How does a binder grip a surface that offers few charged side chains to pair with? The site on this target, an ABM domain-containing protein from Actinomycetes, combines a helical stretch rich in alanine and glycine with a short loop and a neighboring strand. A binder has to make do largely with shallow nonpolar surface and exposed backbone. The binder here is a nanobody of 118 residues. None of its variants was made or tested, so every structure and binding effect described is a prediction.

The target sequence is: MPYFVEFVHYRTDLPEDRLVALRSAAILAVRDAHPDLLSVPALSRGEDGSWTDVWIYRTQEAAEKANAGAGDIPEFTAFAGALSGVEITAGHMPESAVSPL

The starting nanobody is: QVQLVESGGGLVQPGGSLRLSCAASGFLFFLYTMNWYRQVPGQGLEWVTSIDHDGDTEYADSVKGRFTVSRDNPKSTVSLQMNSLKPEDTGVYYCMAEEINDPDNVHWGQGTQVTVSS

Backbone model:
């Protein structure tokens, strides 16, 4: 079964270190509640100052469940509440496309 | 692949009730203020009601006391209970989502028809 990858695009007024700290806490809390969140391997800032955040789930259904329940996770609401212009694009990743980092 | 899909419209007699539902997918529902608008024949698009991310509601004067909006964040749905319906409530009802931190980031449904007639 292919993994499901969400590319989450957003902007924030937070300093980078605050964004990363809130994100780290949100990742741990979401993974604790939704163990099919497999990996959150990349956070990238574009030249226009926007961010691309990569979240990988075992299945599309797992991502949908996690997104529907996200508002009940205080660490995630603290993180996501500091973001604006949040857009998600997504796709299926063949399991064989995983590379070590 | 943002989707907002309205349902629950139909034909009802004056004084009757309907419950509309809007199912959302493809975005983080809890970050959005949810709205109902309606297109009444011969009039422009009219705001009906809003429910923000905290559950606070607002209503147009024409529906206050008759309509109740609610949201269910785990199910990513917003509902509109419409009671004491009048012929002037006839129209196409649209669900609209507006991001709380970016009011230009909006999504619209395709609408559901409500007809109030004898």
């Amino acid at each position: 079964m292919p993994y499901f990858v969400e590319f989450v695009h957003y902007r924030t007024d937070l300093p980078e270190d605050r964004l990363v700290a809130l994100r780290s806490a949100a990742i741990l809390a979401v993974r604790d509640a939704h163990p099919d969140l497999l990996s959150v391997p990349a956070l990238s800032r574009g030249e226009d100052g926007s961010w691309t955040d990569v979240w990988i789930y075992r299945t599309q259904e797992a991502a949908e469940k996690a997104n529907a329940g996200a508002g009940d996770i205080p660490e995630f609401t603290a993180f996501a509440g500091a973001l604006s212009g949040v857009e998600i694009t997504a796709g299926h990743m063949p399991e064989s496309a995983v590379s070590p980092l | 692949q943002v989707q907002l899909v309205e349902s629950g419209g139909g034909l009802v007699q004056p004084g009757g009730s309907l419950r509309l539902s809007c199912a959302a997918s493809g975005f983080l529902f809890f970050l959005y203020t949810m709205n109902w608008y309606r297109q009444v024949p011969g009039q422009g698009l009219e705001w009906v009601t809003s429910i923000d991310h905290d559950g606070d509601t607002e209503y147009a004067d024409s529906v206050k006391g008759r309509f109740t909006v609610s949201r269910d964040n785990p199910k990513s749905t917003v509902s509109l209970q419409m009671n004491s319906l009048k012929p002037e409530d006839t129209g196409v009802y649209y669900c609209m989502a507006e991001e709380i931190n970016d009011p230009d980031n909006v999504h619209w449904g395709q609408g559901t028809q409500v007809t109030v007639s004898s």

Residues are numbered sequentially along each chain, not by an antibody convention. At the start, the nanobody's CDR1 loop lays Leu28, Phe30 and Leu31 against the target's helical region, with Leu28 also reaching the strand. Its CDR3 loop meets target residues 81 to 86 through Glu99, Asn101, Asp102 and Asn105. Every mutation is in the nanobody, and each step is compared with the baseline, the best design so far.

What happens when Phe30 goes to Met, Asn101 to Asp and Asp102 to Leu? The variant ranks far worse, and no reliable complex emerges. In the baseline, the Phe30 ring covers target Ala70, Gly71, Phe76, Thr77 and Ala80, while Asn101 hydrogen bonds to the backbone of target Gly81 and Leu83. Methionine lacks that flat face, and aspartate has no side-chain hydrogen to donate. Either could matter, as could the change at 102, beside target Gly85.

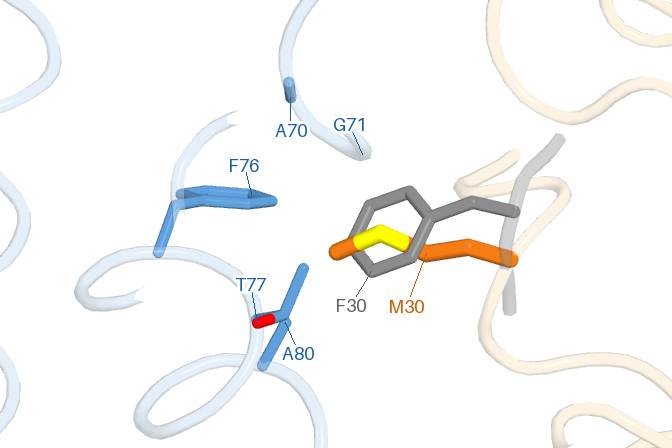
Phe30 to Met near target Ala70, Gly71, Phe76, Thr77 and Ala80, with the old side chain gray, the new one orange and target residues blue. In every panel, a dashed line is a polar contact in that particular model; the text goes by what most predictions agree on, which may be fewer bonds.

How does the design fare with Glu99 to Asn and Asp102 to Ser? It is predicted to bind far worse, with no dependable placement on the target. Glu99 lies against target Ser84 and Gly85 and hydrogen bonds to the backbone of Gly85 and Val86. The mutations remove two negative charges from CDR3 and shorten its reach at 99, and their effects cannot be separated.

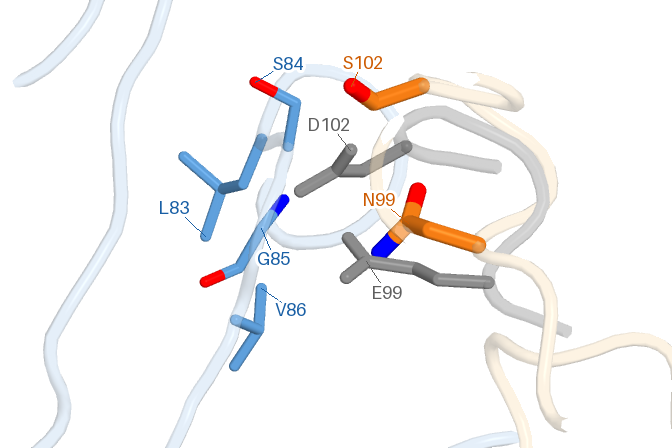
Glu99 to Asn and Asp102 to Ser, with target Leu83 through Val86.

What about Leu31 to His with Asn101 to Leu? This pair is far inferior by the score, and its pose is uncertain. Histidine puts a polar ring where leucine rests on the methyl group of target Ala80. Leucine at 101 makes the opposite trade, offering hydrocarbon to backbone groups that had a hydrogen-bonding partner. Both are plausible mismatches.

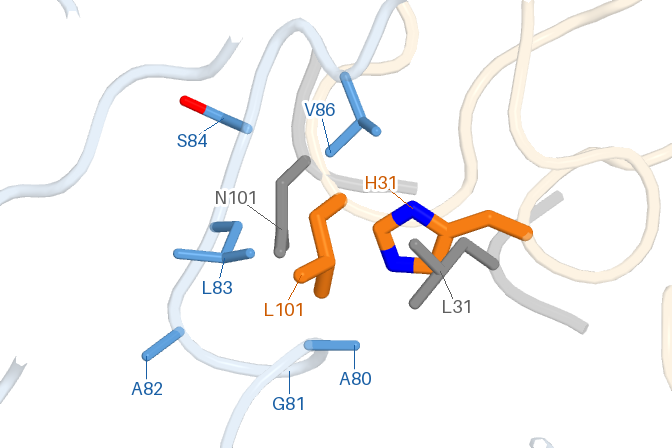
Asn101 to Leu and Leu31 to His, with target Ala80 through Ser84 and Val86.

Suppose Leu28 goes to Phe, Phe30 to Gly and Asp102 to Asn? The result ranks far worse and cannot be placed with confidence. Leu28 touches target Asn67, Phe76 and Ile88 in the baseline, and phenylalanine keeps that position nonpolar. Glycine at 30, however, removes the whole ring from the helical surface. That is a likely cost, though all three mutations arrive together.

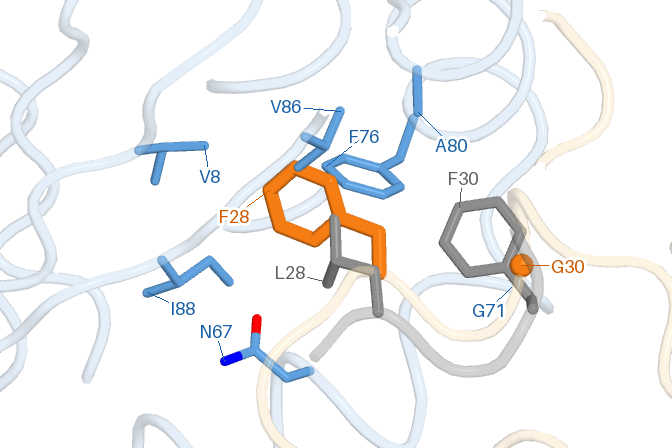
Leu28 to Phe and Phe30 to Gly, with target residues including Asn67, Gly71, Phe76, Ala80 and Ile88.

What comes of Leu28 to Phe, Leu31 to Met and Glu99 to Asp? This design is predicted to bind better and becomes the baseline. Phe28 gives up target Asn67 but spans Phe76, Ala80, Val86 and Ile88, a nonpolar patch well suited to an aromatic ring. Met31 adds target Gly81 to its contact with Ala80. The shorter Asp99 keeps only the hydrogen bond to the backbone of target Gly85.

Elsewhere, the nanobody's Gln1 and Gly26 gain backbone-to-backbone hydrogen bonds with target Ile88, and its Val2 settles against target Glu87. Phe30 loses target Ala70, and Asp102 loses target Gly85. The gain belongs to the three mutations as a set, but it shows that Phe28 can be accommodated.

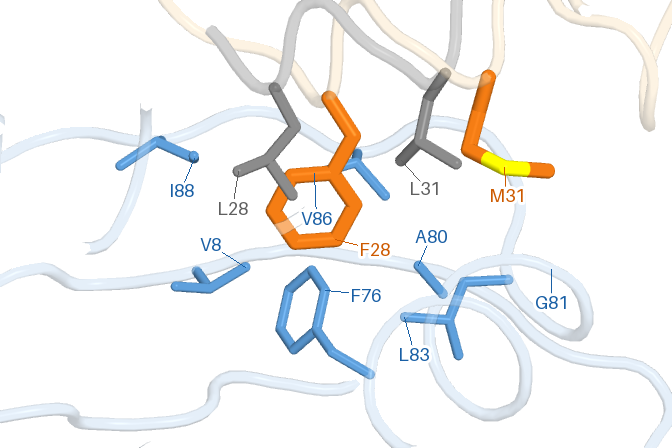
Leu28 to Phe and Leu31 to Met, with target residues including Phe76, Ala80, Gly81, Val86 and Ile88.

How do Tyr32 to Met and Asn101 to Ala compare with this new baseline? They rank far worse. Tyr32 only grazes target Val86, and methionine makes no lasting contact. Ala101 merely brushes target Gly81 and Leu83, without the hydrogen bonds of asparagine. Asp102 picks up contacts with the target loop, but Asp99 loses its hydrogen bond, and Phe30 and Met31 each lose a contact. The missing amide at 101 is the likelier cause, although it is not isolated.

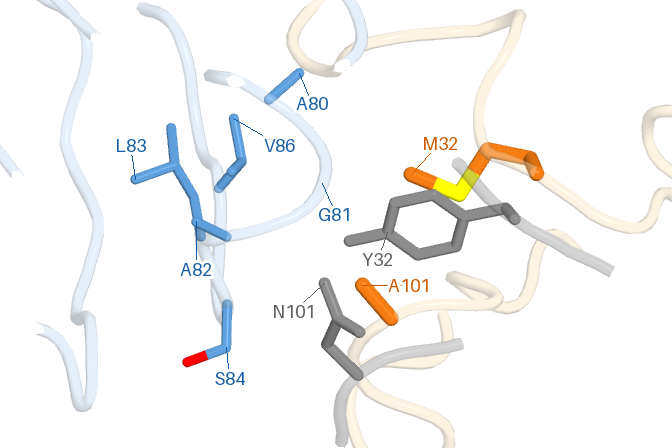
Asn101 to Ala and Tyr32 to Met, with target Ala80 through Ser84 and Val86.

What if Asp99 goes to Asn and Asn101 to Leu? Predicted binding is far worse, and no convincing pose remains. Both positions hydrogen bond to the target's backbone in the baseline, 99 at Gly85 and 101 at Gly81 and Leu83. This step neutralizes one side chain and makes the other nonpolar, so it may undo both attachments.

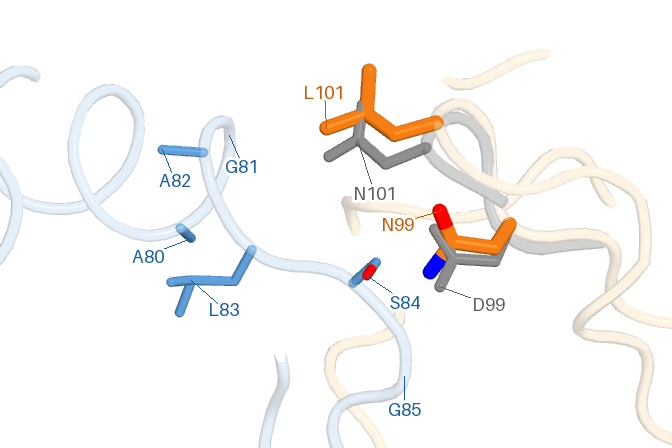
Asn101 to Leu and Asp99 to Asn, laid onto the earlier design's pose, with target Ala80 through Gly85.

What does Gly26 to Ala do alone? It makes the design far inferior by the score. Gly26 pairs its backbone with that of target Ile88, whereas Ala26 has no steady contact with the target. Alanine has the same backbone groups, so the inference is that its methyl group either crowds the approach or disfavors a backbone shape that glycine adopts easily.

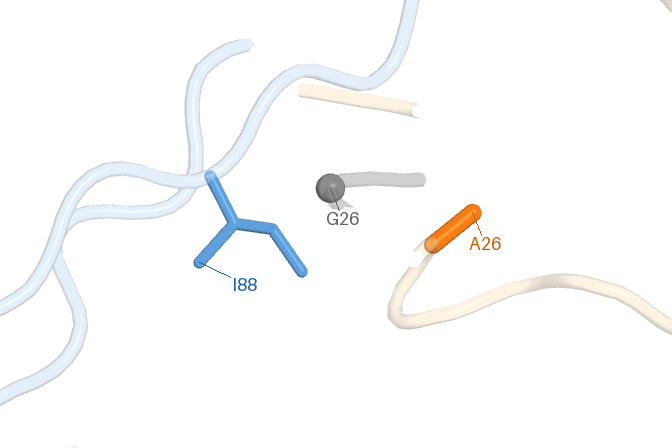
Gly26 to Ala, with target Ile88.

Where do Gly26 to Met, Tyr32 to Phe and Asn105 to Tyr leave the design? It ranks far worse, without a trustworthy pose. Tyr32 and Asn105 make only glancing contact, with target Val86 and Gly85 respectively. Since even alanine is costly at 26, methionine there could explain the result, leaving little to conclude about the other two mutations.

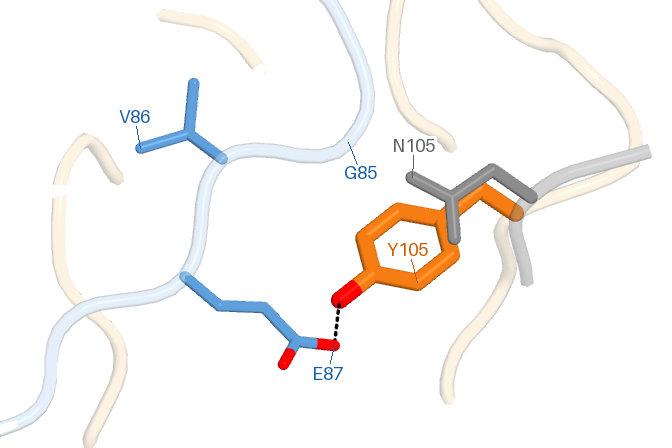
Asn105 to Tyr, with target Gly85, Val86 and Glu87.

What follows from Phe27 to Trp, Phe28 to Arg and Met31 to Lys? The variant is predicted to bind far worse, and its position on the target is unresolved. Phe27 only skims target Val86 and Ile88, but Phe28 and Met31 rest on largely nonpolar surface. Burying two positive charges there would mean stripping away their water with little in return. The bulkier tryptophan may add to the difficulty.

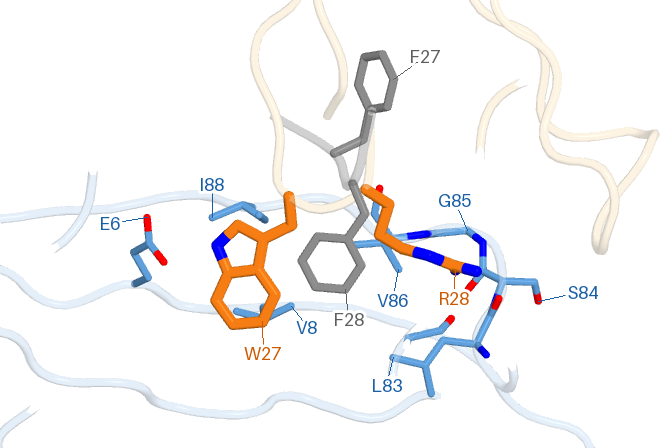
Phe27 to Trp and Phe28 to Arg, laid onto the earlier design's pose, with target residues including Val8, Ala80, Val86 and Ile88.

How does Asp99 to Asn fare by itself? It ranks far worse, and the complex is no longer modelled with confidence. The two side chains are nearly the same size, but asparagine replaces a charged oxygen with a hydrogen-bond donor. This suggests that the bond to the backbone of target Gly85 depends on a carboxylate. The mutation could also account for much of the decline in the earlier steps containing Asn99.

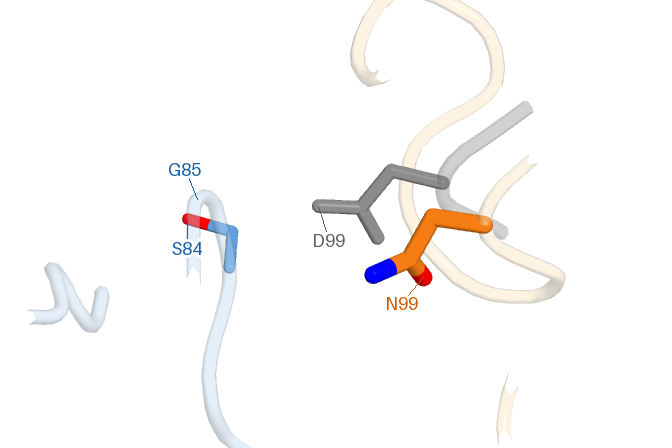
Asp99 to Asn, with target Ser84 and Gly85.

And Tyr32 to Leu by itself? This variant is superior by the score and becomes the baseline. Leu32 makes no steady target contact, giving up even tyrosine's light touch on Val86. Yet Phe28 now reaches target Val8, and Phe30 regains target Ala70. The benefit appears indirect, perhaps because leucine lets CDR1 seat more closely. Methionine and phenylalanine at 32 came only with other mutations, so they offer no clean comparison.

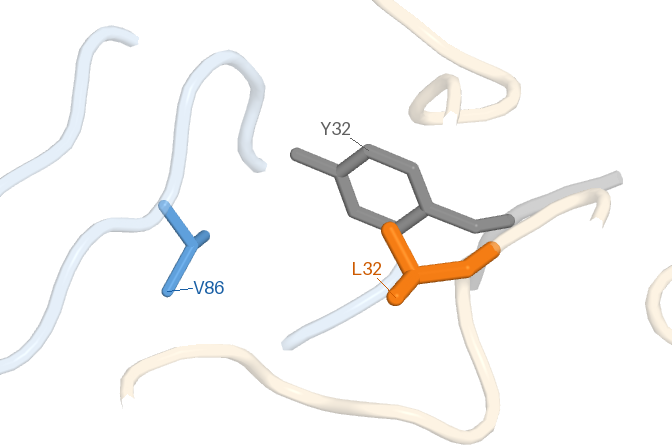
Tyr32 to Leu, with target Val86.

What is the effect of His53 to Asp with Asn105 to His? The pair ranks better and is carried forward. Position 53, in CDR2, has no steady target contact before or after. Asn105 only brushes target Glu87, whereas His105 hydrogen bonds to it and lies against target Gly85. A histidine donor suits an acidic partner, making this the visible explanation, though an indirect contribution from Asp53 cannot be excluded.

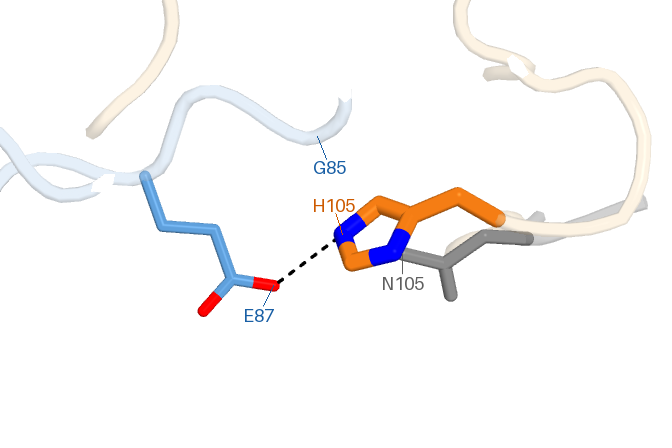
Asn105 to His, with target Gly85 and Glu87.

How do Gly26 to Val, Phe28 to Tyr and Met31 to Ile turn out? They are far inferior by the score, with no credible pose. Valine puts a branched side chain at the backbone pairing with target Ile88. Tyrosine brings a hydroxyl to the nonpolar patch, and isoleucine is less flexible than the methionine lying over target Ala80 and Gly81. Losing Gly26 may be enough on its own.

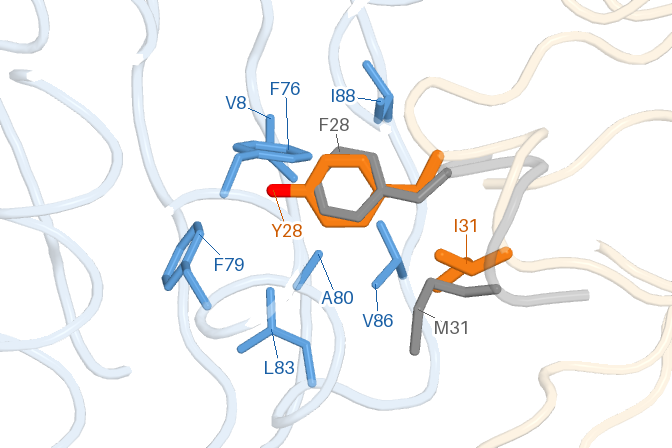
Phe28 to Tyr and Met31 to Ile, with target residues including Val8, Phe76, Ala80, Val86 and Ile88.

What happens with Gly26 to Leu and Asp102 to Leu? The design again ranks far worse and lacks a well-defined pose. Asp102 has only a marginal contact with target Ser84 by now, so suspicion falls mainly on position 26, where a side chain seems incompatible with the pairing to target Ile88.

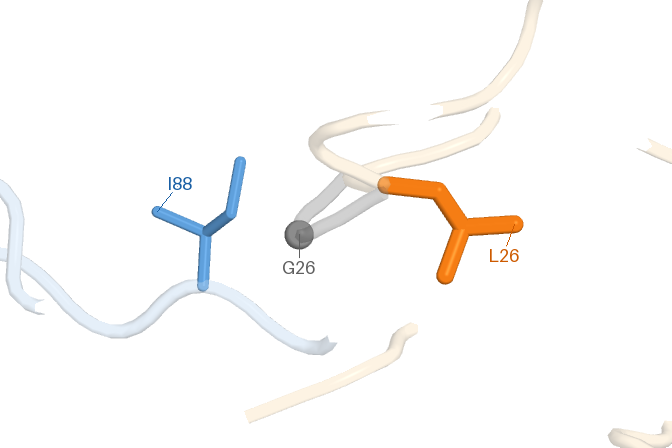
Gly26 to Leu, laid onto the earlier design's pose, with target Ile88.

What does Asp99 to Gln bring? It is predicted to bind worse, though the drop is smaller than with asparagine. Asp99 rests on target Ser84 and hydrogen bonds to the backbone of Gly85. Gln99 lies against Gly85 and Val86 and bonds to the backbone of both, while the nanobody's framework residue Pro74 loses target Ala68. The added hydrogen bond does not explain the decline. Charge may matter more, since both neutral amides fall short of aspartate.

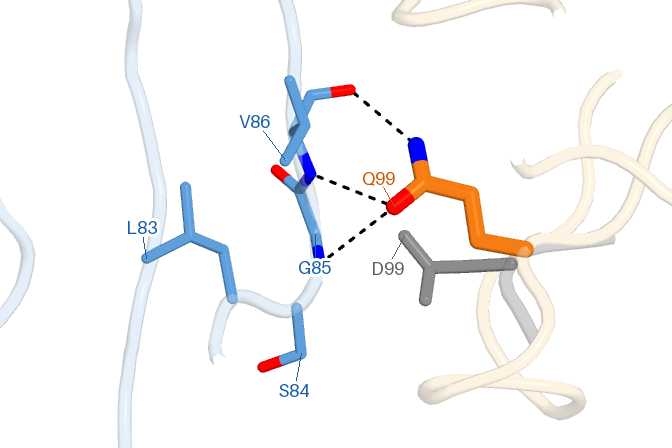
Asp99 to Gln, with target Leu83 through Val86.

How about Gly26 to Ala together with Phe28 to Tyr? Predicted binding is far worse, and the pose is in doubt. Ala26 is already known to break the pairing with target Ile88 in the model. Tyrosine's hydroxyl may sit poorly among target Val8, Phe76, Val86 and Ile88, but Tyr28 never appears with Gly26 intact, so its own cost is unknown.

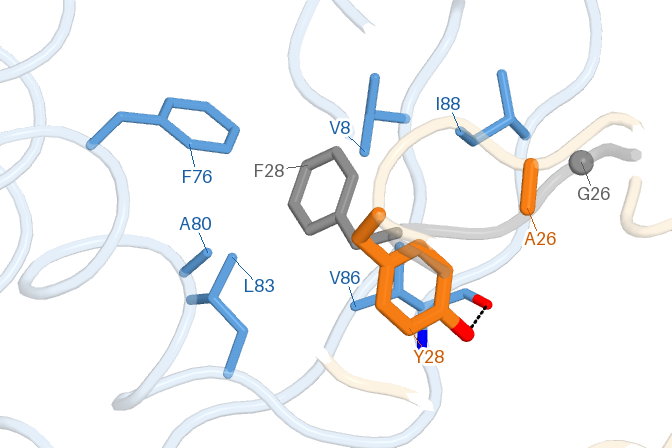
Phe28 to Tyr and Gly26 to Ala, with target residues including Val8, Phe76, Val86 and Ile88.

What results from Phe27 to Leu with Asp99 to Asn? The combination is far inferior by the score. Leu27 grazes target Val86 and Ile88 just as phenylalanine does, but Asn99 has no lasting contact with the target. The nanobody's His107 trades its hydrogen bond to target Glu87 for simple contact, and Pro74 leaves target Ala68. This fits the effect of Asn99 alone.

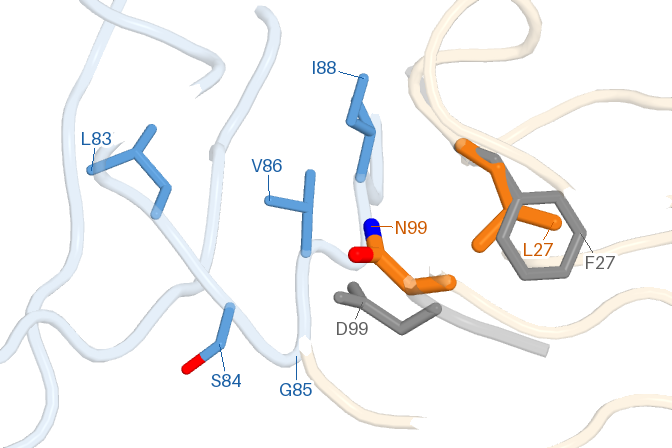
Asp99 to Asn and Phe27 to Leu, with target Leu83 through Val86 and Ile88.

What if Asn101 goes to Ser? The variant ranks far worse. Serine still touches target Ser84 but loses the hydrogen bonds to the backbone of Gly81 and Leu83. Met31 also loses target Gly81, and Asp99 loses target Ser84. Being polar is evidently not enough here, and the reach and geometry of asparagine's amide seem to matter.

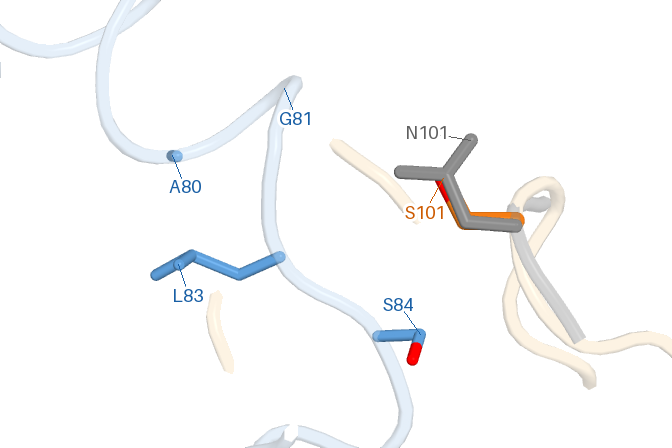
Asn101 to Ser, with target Ala80, Gly81, Leu83 and Ser84.

The best design overall carries Leu28 to Phe, Leu31 to Met, Tyr32 to Leu, His53 to Asp, Glu99 to Asp and Asn105 to His. It ranks far better than the start, and its interface is predicted with confidence.

Its sequence is: QVQLVESGGGLVQPGGSLRLSCAASGFFFFMLTMNWYRQVPGQGLEWVTSIDDDGDTEYADSVKGRFTVSRDNPKSTVSLQMNSLKPEDTGVYYCMAEDINDPDHVHWGQGTQVTVSS

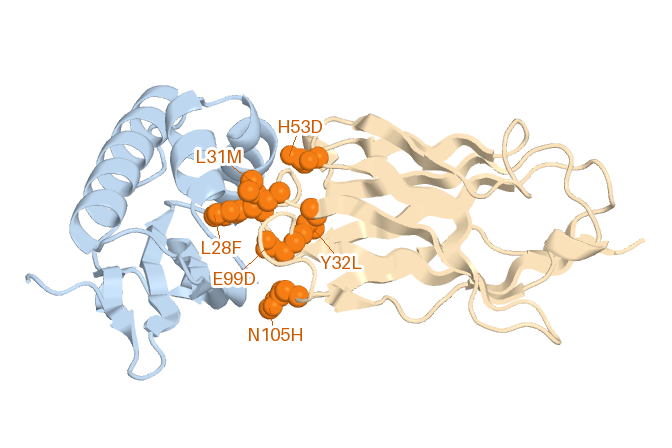
The final complex, with the target pale blue, the nanobody pale orange and the side chains that differ from the start as orange spheres.

On the nonpolar part of this target, the predictions favor a hydrophobic CDR1. The nanobody's Phe28 bridges the target's helical region and strands, Phe30 covers the surface from target Ala70 to Ala80, and Met31 lies over target Ala80 and Gly81. Leucine at 32 seems to support them indirectly. Along the target's exposed backbone, the predictions favor precise partners: glycine at 26 for Ile88, aspartate at 99 for Gly85, and asparagine at 101 for Gly81 and Leu83. The nanobody's His105 and His107 supply hydrogen bonds to target Glu87, while framework residues Gln1, Val2 and Pro74 add contacts at the margins.

The clearest things to avoid, each supported by a single mutation, are a side chain at 26, a neutral amide at 99 and a shorter side chain at 101. The predictions also argue against removing the ring at 30 or placing charges at 28 and 31, though that evidence comes only from combined mutations.